# Weighing side-chain swaps in a minibinder against a GNAT family acetyltransferase

The target is a GNAT family acetyltransferase from Planococcus.

Target sequence: MLIREAKRDEVHLLKEQRLAAYQAFQEELSPKNWGQLKSNLAANNLQPAVEVFVAEIGWEIVGSVMLFPANSRSYADDKATTKFPEIRLLAVTPEYRSRGVGKALVEHCIDLSKIRKQKSIGLYTGCFMQHAIELYEKMGFQRITSLDFKPLNDEFTVKAFRFDI

Starting binder sequence: MTPVEKVLAEVKKIFLENLPKLKTKGQVKYWFRRTFSKKISKLPSYDEKEAKRKFAEAEQFMIDIVEKLN

Predicted starting complex, target first:
Amino acid sequence: MLIREAKRDEVHLLKEQRLAAYQAFQEELSPKNWGQLKSNLAANNLQPAVEVFVAEIGWEIVGSVMLFPANSRSYADDKATTKFPEIRLLAVTPEYRSRGVGKALVEHCIDLSKIRKQKSIGLYTGCFMQHAIELYEKMGFQRITSLDFKPLNDEFTVKAFRFDI
Amino acid sequence: MTPVEKVLAEVKKIFLENLPKLKTKGQVKYWFRRTFSKKISKLPSYDEKEAKRKFAEAEQFMIDIVEKLN
């Protein structure tokens, strides 16, 4: 398994990979929450400093992740900025789940943040994403409940986590 | 035909059958890499230099078709 930065010509492929990875959550989300998530997964309008990393096995990209730098626009409140780097849109192709792909991508982001002298790195995940939550807790991420938010003010909560470097 | 050429011939047949479902360059790239990877992995061995070159050629061929039709 190879972890590398995404190539410029992979942008369209990675949109499809993210959509495929999240498709199963359509049944667990309201149509409005799914529509919002799908829009975020399809977004091509990234800030210039956002980095995209991929996991490659054989000829296939089996996972991807975005690393937003500190002082990026907040996920919860677009009028605020983040105080630390953030992992966003971690996506593992369903057939490759439970093979360490997600862990390897997150570890790569943590390692880069350590090299860059960051004090911490954060992430957000939906409350239904139990396998991701278990992964983050096992890796040493801790809950930051004060940063939780509800995109549509309904029962769906986006949970915030932070890893202290 | 080489083993790589046989795999690509099979993938191209499936591509034509799935053509109505493939509307964009991204869909072609995602679909092709998955389909090729599944089939090439079944070979006990193959020429990797040949495979890299012919993969790139086949991917571009399929993209060109889909972009002309959409």

All structures and effects on binding described here are a prediction model's plausible guesses, and none has been measured.

## 1. Serine 37 to asparagine

The starting binder is the first reference, the design to beat. Its Ser37, in helix 2, rests against the target's Trp59. Where does a swap of serine 37 to asparagine stand in predicted binding?

Result: Ahead of the reference, which it replaces. Asn37 hydrogen-bonds to the target's backbone at Ile57 and Trp59 and lies against Trp59 and Glu60. The longer amide probably reaches backbone groups that serine cannot.

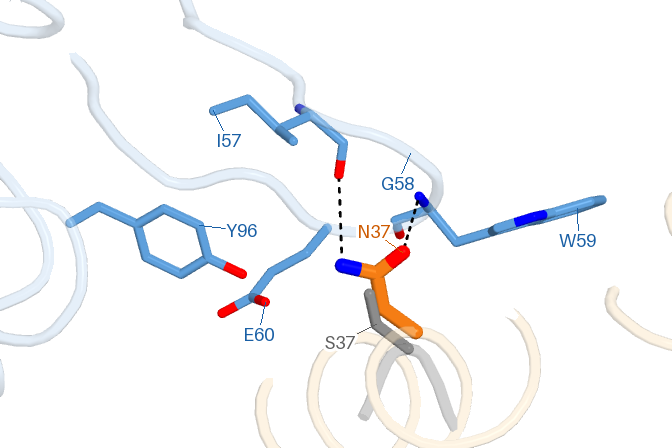
Serine 37 to asparagine, with the old side chain gray, the new one orange and target residues blue, including Ile57, Trp59 and Glu60. Dashes in these pictures mark polar contacts in a single prediction; the description keeps to bonds found in a majority of the models.

## 2. Lysine 49 to glutamate

The binder's Lys49, in helix 3, has no lasting contact with the target. Is lysine 49 to glutamate expected to increase affinity?

Result: No; little change is expected, and the reference stays. Glu49 does not engage the target either, which may be why the reversed charge is tolerated.

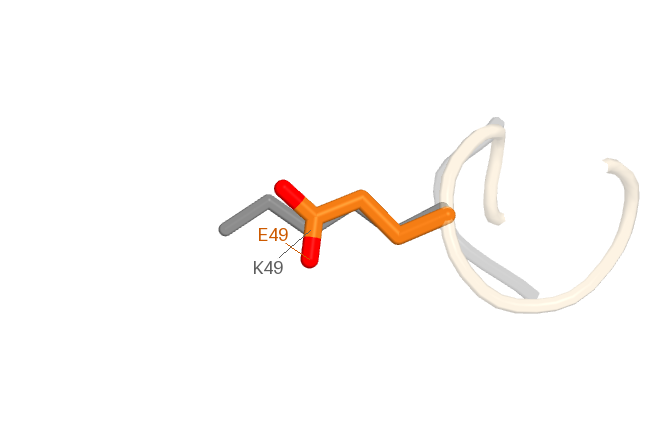
Lysine 49 to glutamate, with no target residue near enough to draw.

## 3. Arginine 33 to leucine and asparagine 37 to lysine

In binder helix 2, Arg33 forms a salt bridge with target Glu10 and touches Leu13, while Asn37 bonds to the target's backbone. Does a candidate with arginine 33 to leucine and asparagine 37 to lysine at least match the reference?

Result: No, its predicted binding falls far short, and both swaps are dropped. No reliable bound arrangement emerges. Losing the salt bridge, the backbone bonds or both could be responsible, but the swaps cannot be judged separately.

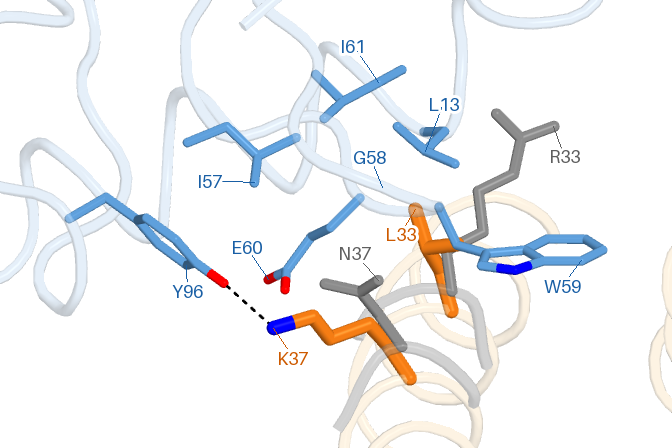
Arginine 33 to leucine and asparagine 37 to lysine, with target residues including Leu13, Trp59 and Glu60.

## 4. Tyrosine 30 to histidine

Tyr30, in binder helix 2, lies across Glu16, Gln17 and Ala20 of the target. Is predicted binding gained or reduced with tyrosine 30 to histidine?

Result: Reduced, so tyrosine stays. His30 still meets target Glu16 and Gln17 but loses Ala20. A smaller, more polar ring probably covers the carbon-rich parts of this patch less well.

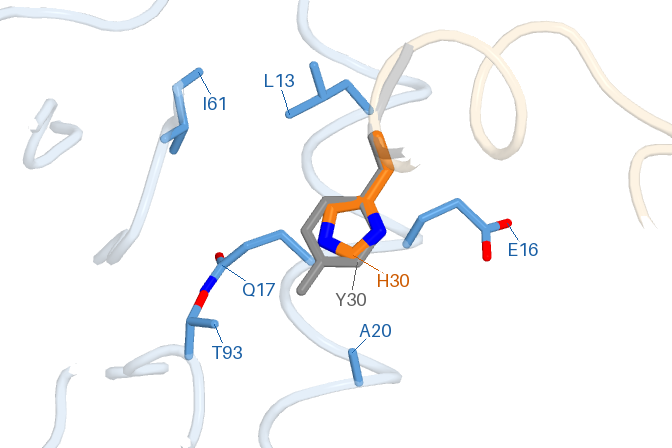
Tyrosine 30 to histidine, near target Leu13, Glu16, Gln17 and Ala20.

## 5. Arginine 34 to lysine

Arg34, in binder helix 2, leans on target Glu60 and forms salt bridges with it and Glu95. How would you sum up the consequence of arginine 34 to lysine?

Result: Essentially unaltered binding is predicted, and arginine stays. Lys34 still touches target Glu60 but forms a salt bridge only with Glu95. A long, positive side chain seems sufficient beside this acidic pair.

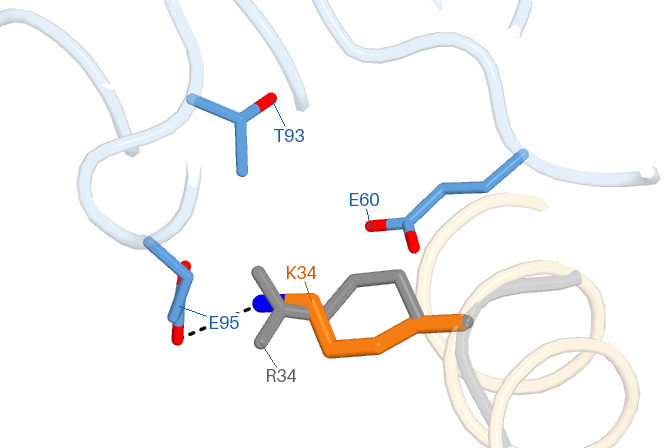
Arginine 34 to lysine, with target Glu60, Thr93 and Glu95.

## 6. Lysine 52 to methionine

The binder's Lys52, in helix 3, presses against target Trp59. Where does lysine 52 to methionine place the candidate relative to the reference?

Result: Far behind in predicted binding, so the swap is dropped. The model cannot place this binder on the target with confidence. Methionine resembles lysine's greasy stem, so the contacts do not explain a loss this large.

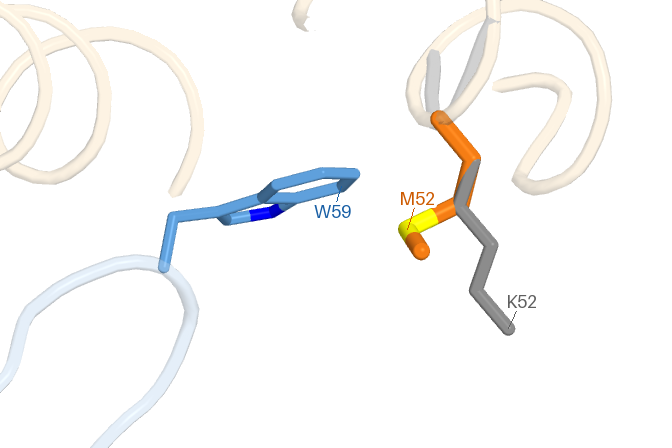
Lysine 52 to methionine, laid onto the reference's pose beside target Trp59.

## 7. Lysine 29 to glutamine

In the reference, Lys29 of helix 2 sits against target Leu13. Is lysine 29 to glutamine expected to raise affinity?

Result: Yes, an increase is expected, and this candidate becomes the reference. Gln29 keeps that packing and hydrogen-bonds to the target's backbone at Asp9 and Leu13. Elsewhere, binder Tyr46 settles against target Trp59. An amide can both donate and accept hydrogen bonds, which likely suits this stretch of backbone.

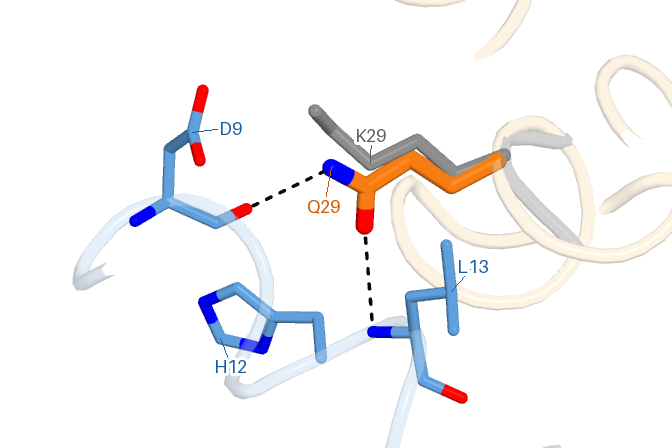
Lysine 29 to glutamine, with target Asp9, His12 and Leu13.

## 8. Alanine 51 to tryptophan

Ala51, in binder helix 3, also touches target Trp59. If the bar is binding at least as well as the reference, does alanine 51 to tryptophan clear it?

Result: No, it is predicted to miss by a wide margin, and alanine stays. Trp51 only grazes target Trp59, which loses contact with binder Ile40 and meets binder Glu48 instead. The bulky ring probably disturbs the fit around the target's tryptophan.

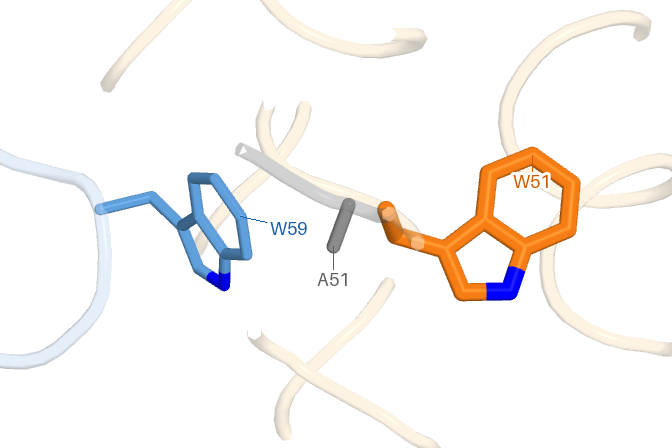
Alanine 51 to tryptophan, beside target Trp59.

## 9. Glycine 26 to asparagine and lysine 52 to valine

Gly26, in binder helix 2, just brushes target His12, Leu13 and Glu16, while binder Lys52 rests on target Trp59. Is modelled binding gained or reduced with glycine 26 to asparagine plus lysine 52 to valine?

Result: Greatly reduced, and neither swap is kept. The complex is too uncertain for its contacts to be read. Asparagine might crowd the target, or branched valine might suit helix 3 poorly, but neither effect is isolated.

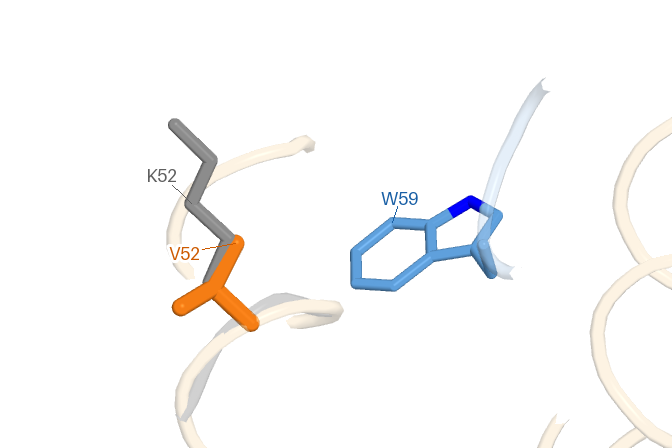
Lysine 52 to valine, overlaid on the reference's pose with target Trp59.

## 10. Phenylalanine 55 to tyrosine

The ring of Phe55, in binder helix 3, lies against target Trp59. What, in brief, does phenylalanine 55 to tyrosine do to binding?

Result: Reduced binding is predicted, so phenylalanine remains. Tyr55 keeps the packing and even adds a hydrogen bond to the backbone of target Trp59. Taking the hydroxyl out of water may cost more than that bond returns.

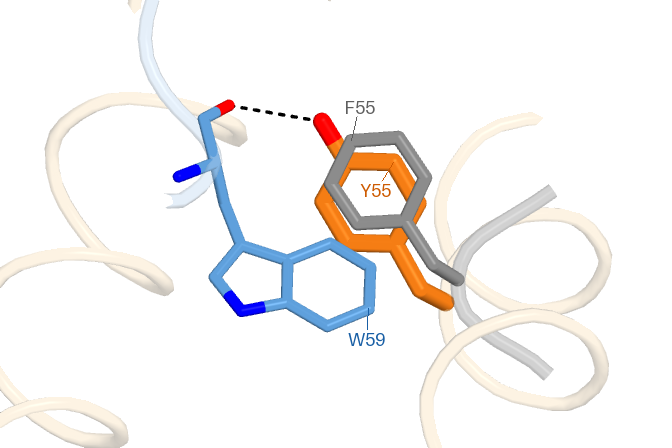
Phenylalanine 55 to tyrosine, next to target Trp59.

## 11. Tyrosine 30 to phenylalanine

The binder's Tyr30 covers target Glu16, Gln17 and Ala20. Where does tyrosine 30 to phenylalanine, which removes the hydroxyl, stand against the reference?

Result: About level in predicted binding, so the reference is unchanged. Phe30 touches the same target residues, suggesting that the ring does the work and the hydroxyl adds little.

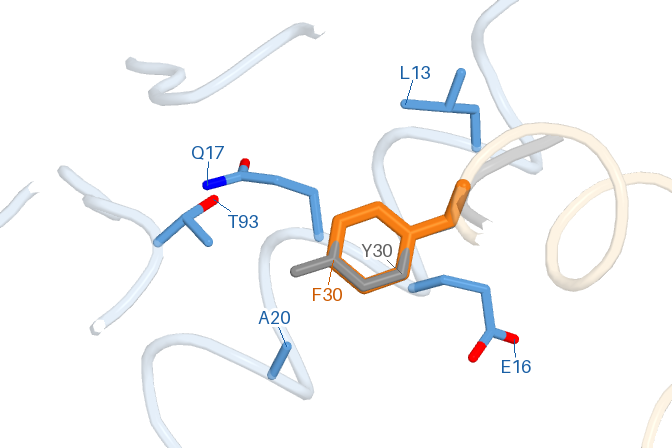
Tyrosine 30 to phenylalanine, near target Leu13, Glu16, Gln17 and Ala20.

## 12. Glutamine 29 to aspartate

The binder's Gln29 touches target Leu13 and bonds to the backbone there and at Asp9. Should glutamine 29 to aspartate be expected to increase affinity?

Result: No; a decrease is expected, and glutamine stays. Asp29 still contacts target Leu13 but loses the backbone bonds. It is shorter and lacks the amide donor, and its charge may also be unwelcome near target Asp9.

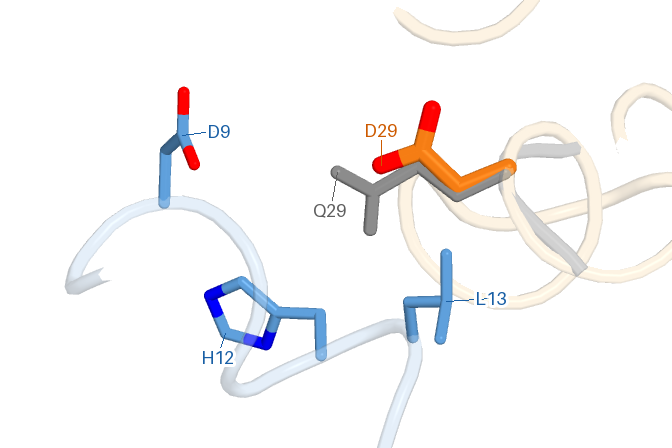
Glutamine 29 to aspartate, with target Asp9, His12 and Leu13.

## 13. Glutamate 17 to lysine and tyrosine 46 to phenylalanine

The binder's Glu17, in helix 1, makes no consistent target contact. Its loop residue Tyr46 both touches and hydrogen-bonds to target Trp59. Is a candidate with glutamate 17 to lysine and tyrosine 46 to phenylalanine at least as good as the reference?

Result: Yes, it roughly matches it in predicted binding, though neither swap is carried forward. Lys17 stays off the target, and Phe46 keeps the packing without the hydrogen bond. That bond appears dispensable, unless the swaps offset each other.

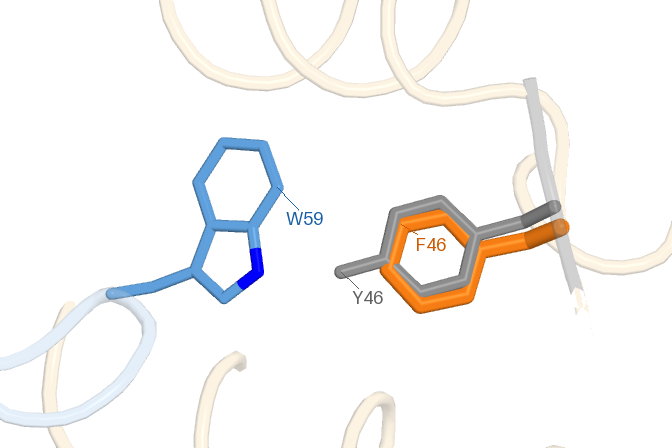
Tyrosine 46 to phenylalanine, beside target Trp59.

## 14. Phenylalanine 55 to serine

The binder's Phe55 offers a broad aromatic surface to target Trp59. Is computed binding gained or reduced with phenylalanine 55 to serine?

Result: Reduced, and the reference holds. Ser55 hardly reaches the tryptophan. Together with the tyrosine candidate, this suggests that the position needs both size and a nonpolar character.

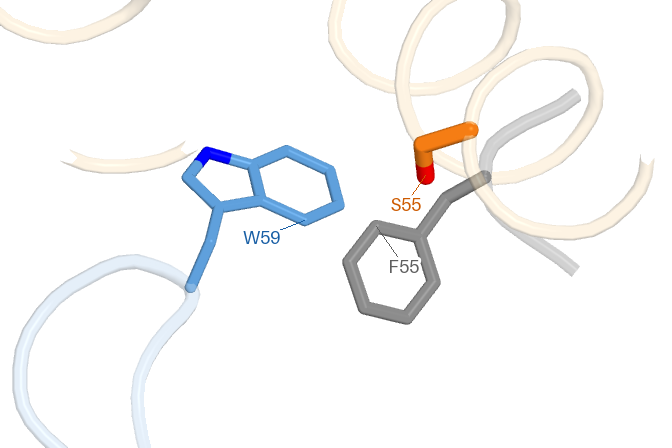
Phenylalanine 55 to serine, with target Trp59.

## 15. Arginine 34 to asparagine

The binder's Arg34 pairs its charge with target Glu60 and Glu95. How would you summarise the effect of arginine 34 to asparagine?

Result: Weaker binding is predicted, so arginine is retained. Asn34 touches target Glu60 and hydrogen-bonds to both glutamates, while binder Lys38 picks up a salt bridge to target Glu95. These apparently cannot replace the charge and reach that arginine or lysine supplies at position 34.

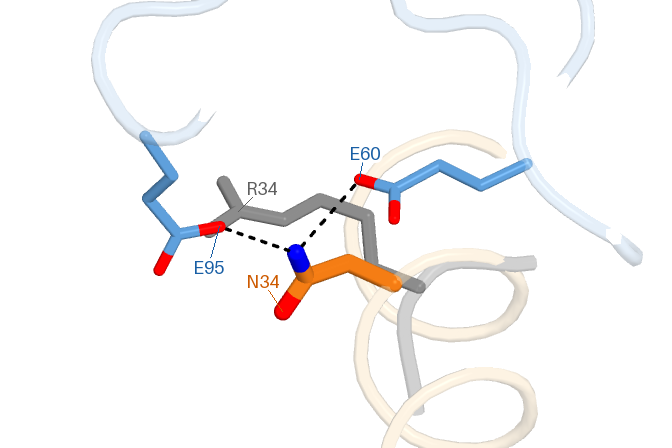
Arginine 34 to asparagine, with target Glu60 and Glu95.

## 16. Tyrosine 30 to glutamate

The binder's Tyr30 rests on target Glu16, Gln17 and Ala20. Where does the candidate with tyrosine 30 to glutamate rank?

Result: Far behind the reference in predicted binding, and it is set aside. The model finds no dependable way to seat it. A likely cause is that a negative charge replaces nonpolar packing right beside the target's negative Glu16.

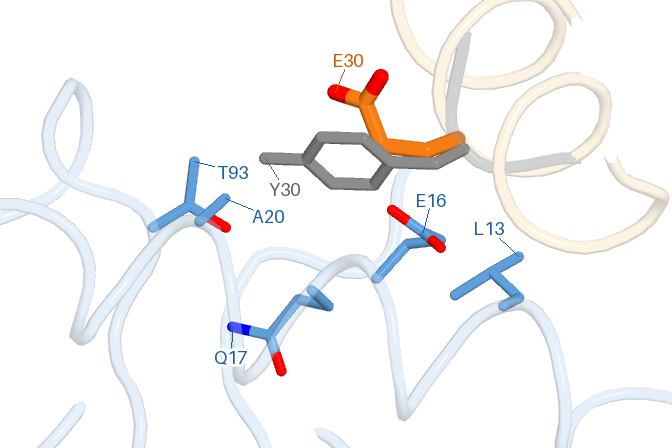
Tyrosine 30 to glutamate, laid onto the reference's pose near target Glu16, Gln17 and Ala20.

## 17. Lysine 12 to phenylalanine and tyrosine 30 to leucine

The binder's Lys12, in helix 1, has no stable target contact, while its Tyr30 meets target Glu16, Gln17 and Ala20. Are lysine 12 to phenylalanine and tyrosine 30 to leucine together expected to increase affinity?

Result: Yes, an increase is expected, and both swaps enter the reference. Leu30 touches target Leu13, Glu16 and Gln17, giving up Ala20, while Phe12 does not engage the target. Packing between the leucines is a plausible reason, but neither swap is tested alone, so the gain belongs to the pair.

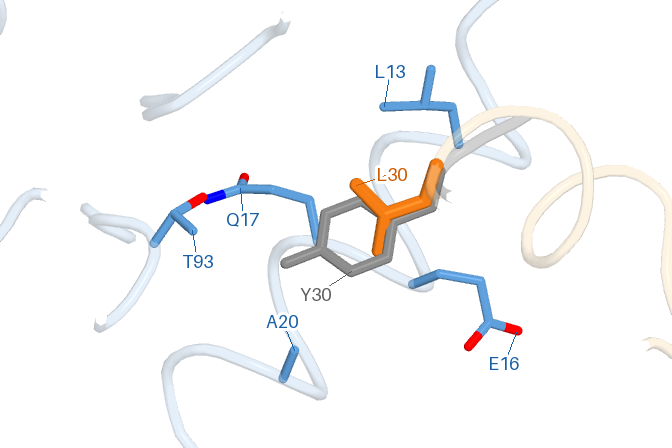
Tyrosine 30 to leucine, near target Leu13, Glu16, Gln17 and Ala20.

## 18. Lysine 52 to glycine

The binder's Lys52 lies against target Trp59. Does lysine 52 to glycine, which removes the side chain, meet the standard of the reference?

Result: Yes, predicted binding is about equal, and the reference stays. Gly52 scarcely touches target Trp59, and binder Asn37 regains a backbone hydrogen bond to target Ile57 that the current reference lacks. Lysine's charge and packing thus seem inessential here, leaving the methionine result unexplained.

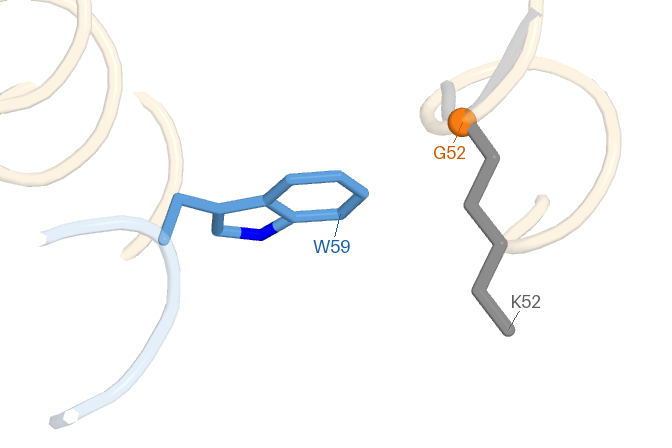
Lysine 52 to glycine, beside target Trp59.

## The best design

Candidate 17 is the best overall, with far better predicted binding than the start and a confidently modelled interface. It carries serine 37 to asparagine, lysine 29 to glutamine, lysine 12 to phenylalanine and tyrosine 30 to leucine.

Final binder sequence: MTPVEKVLAEVFKIFLENLPKLKTKGQVQLWFRRTFNKKISKLPSYDEKEAKRKFAEAEQFMIDIVEKLN

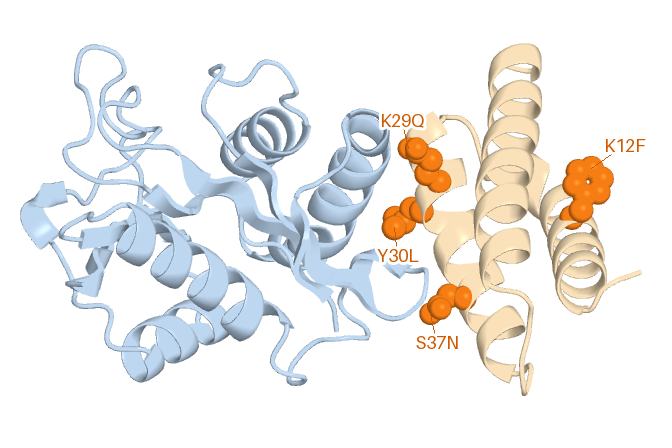
The whole final complex, with the target pale blue, the binder pale orange and side chains that differ from the start as orange spheres.

## What this target wants from a binder

The predictions favor a close fit around the target's loop residue Trp59, supplied by binder Phe36, Asn37, Ile40, Tyr46, Ala51, Lys52 and Phe55. Of the residues tried, a small one does best at 51 and a nonpolar ring at 55, while asparagine at 37 reaches the target's backbone.

Along the target helix bearing Leu13, they favor glutamine at binder position 29 for backbone hydrogen bonds and a largely nonpolar side chain at 30, with leucine doing best in the company of binder Phe12. Target Glu60 and Glu95 call for arginine or lysine at binder position 34. Binder Arg33 pairs with target Glu10 and seems worth keeping, although it is never changed alone.

The predictions argue against acidic residues at binder positions 29 and 30, histidine at 30, asparagine at 34, tryptophan at 51, methionine at 52, and tyrosine or serine at 55. They also disfavor leucine at 33 combined with lysine at 37, and asparagine at 26 combined with valine at 52.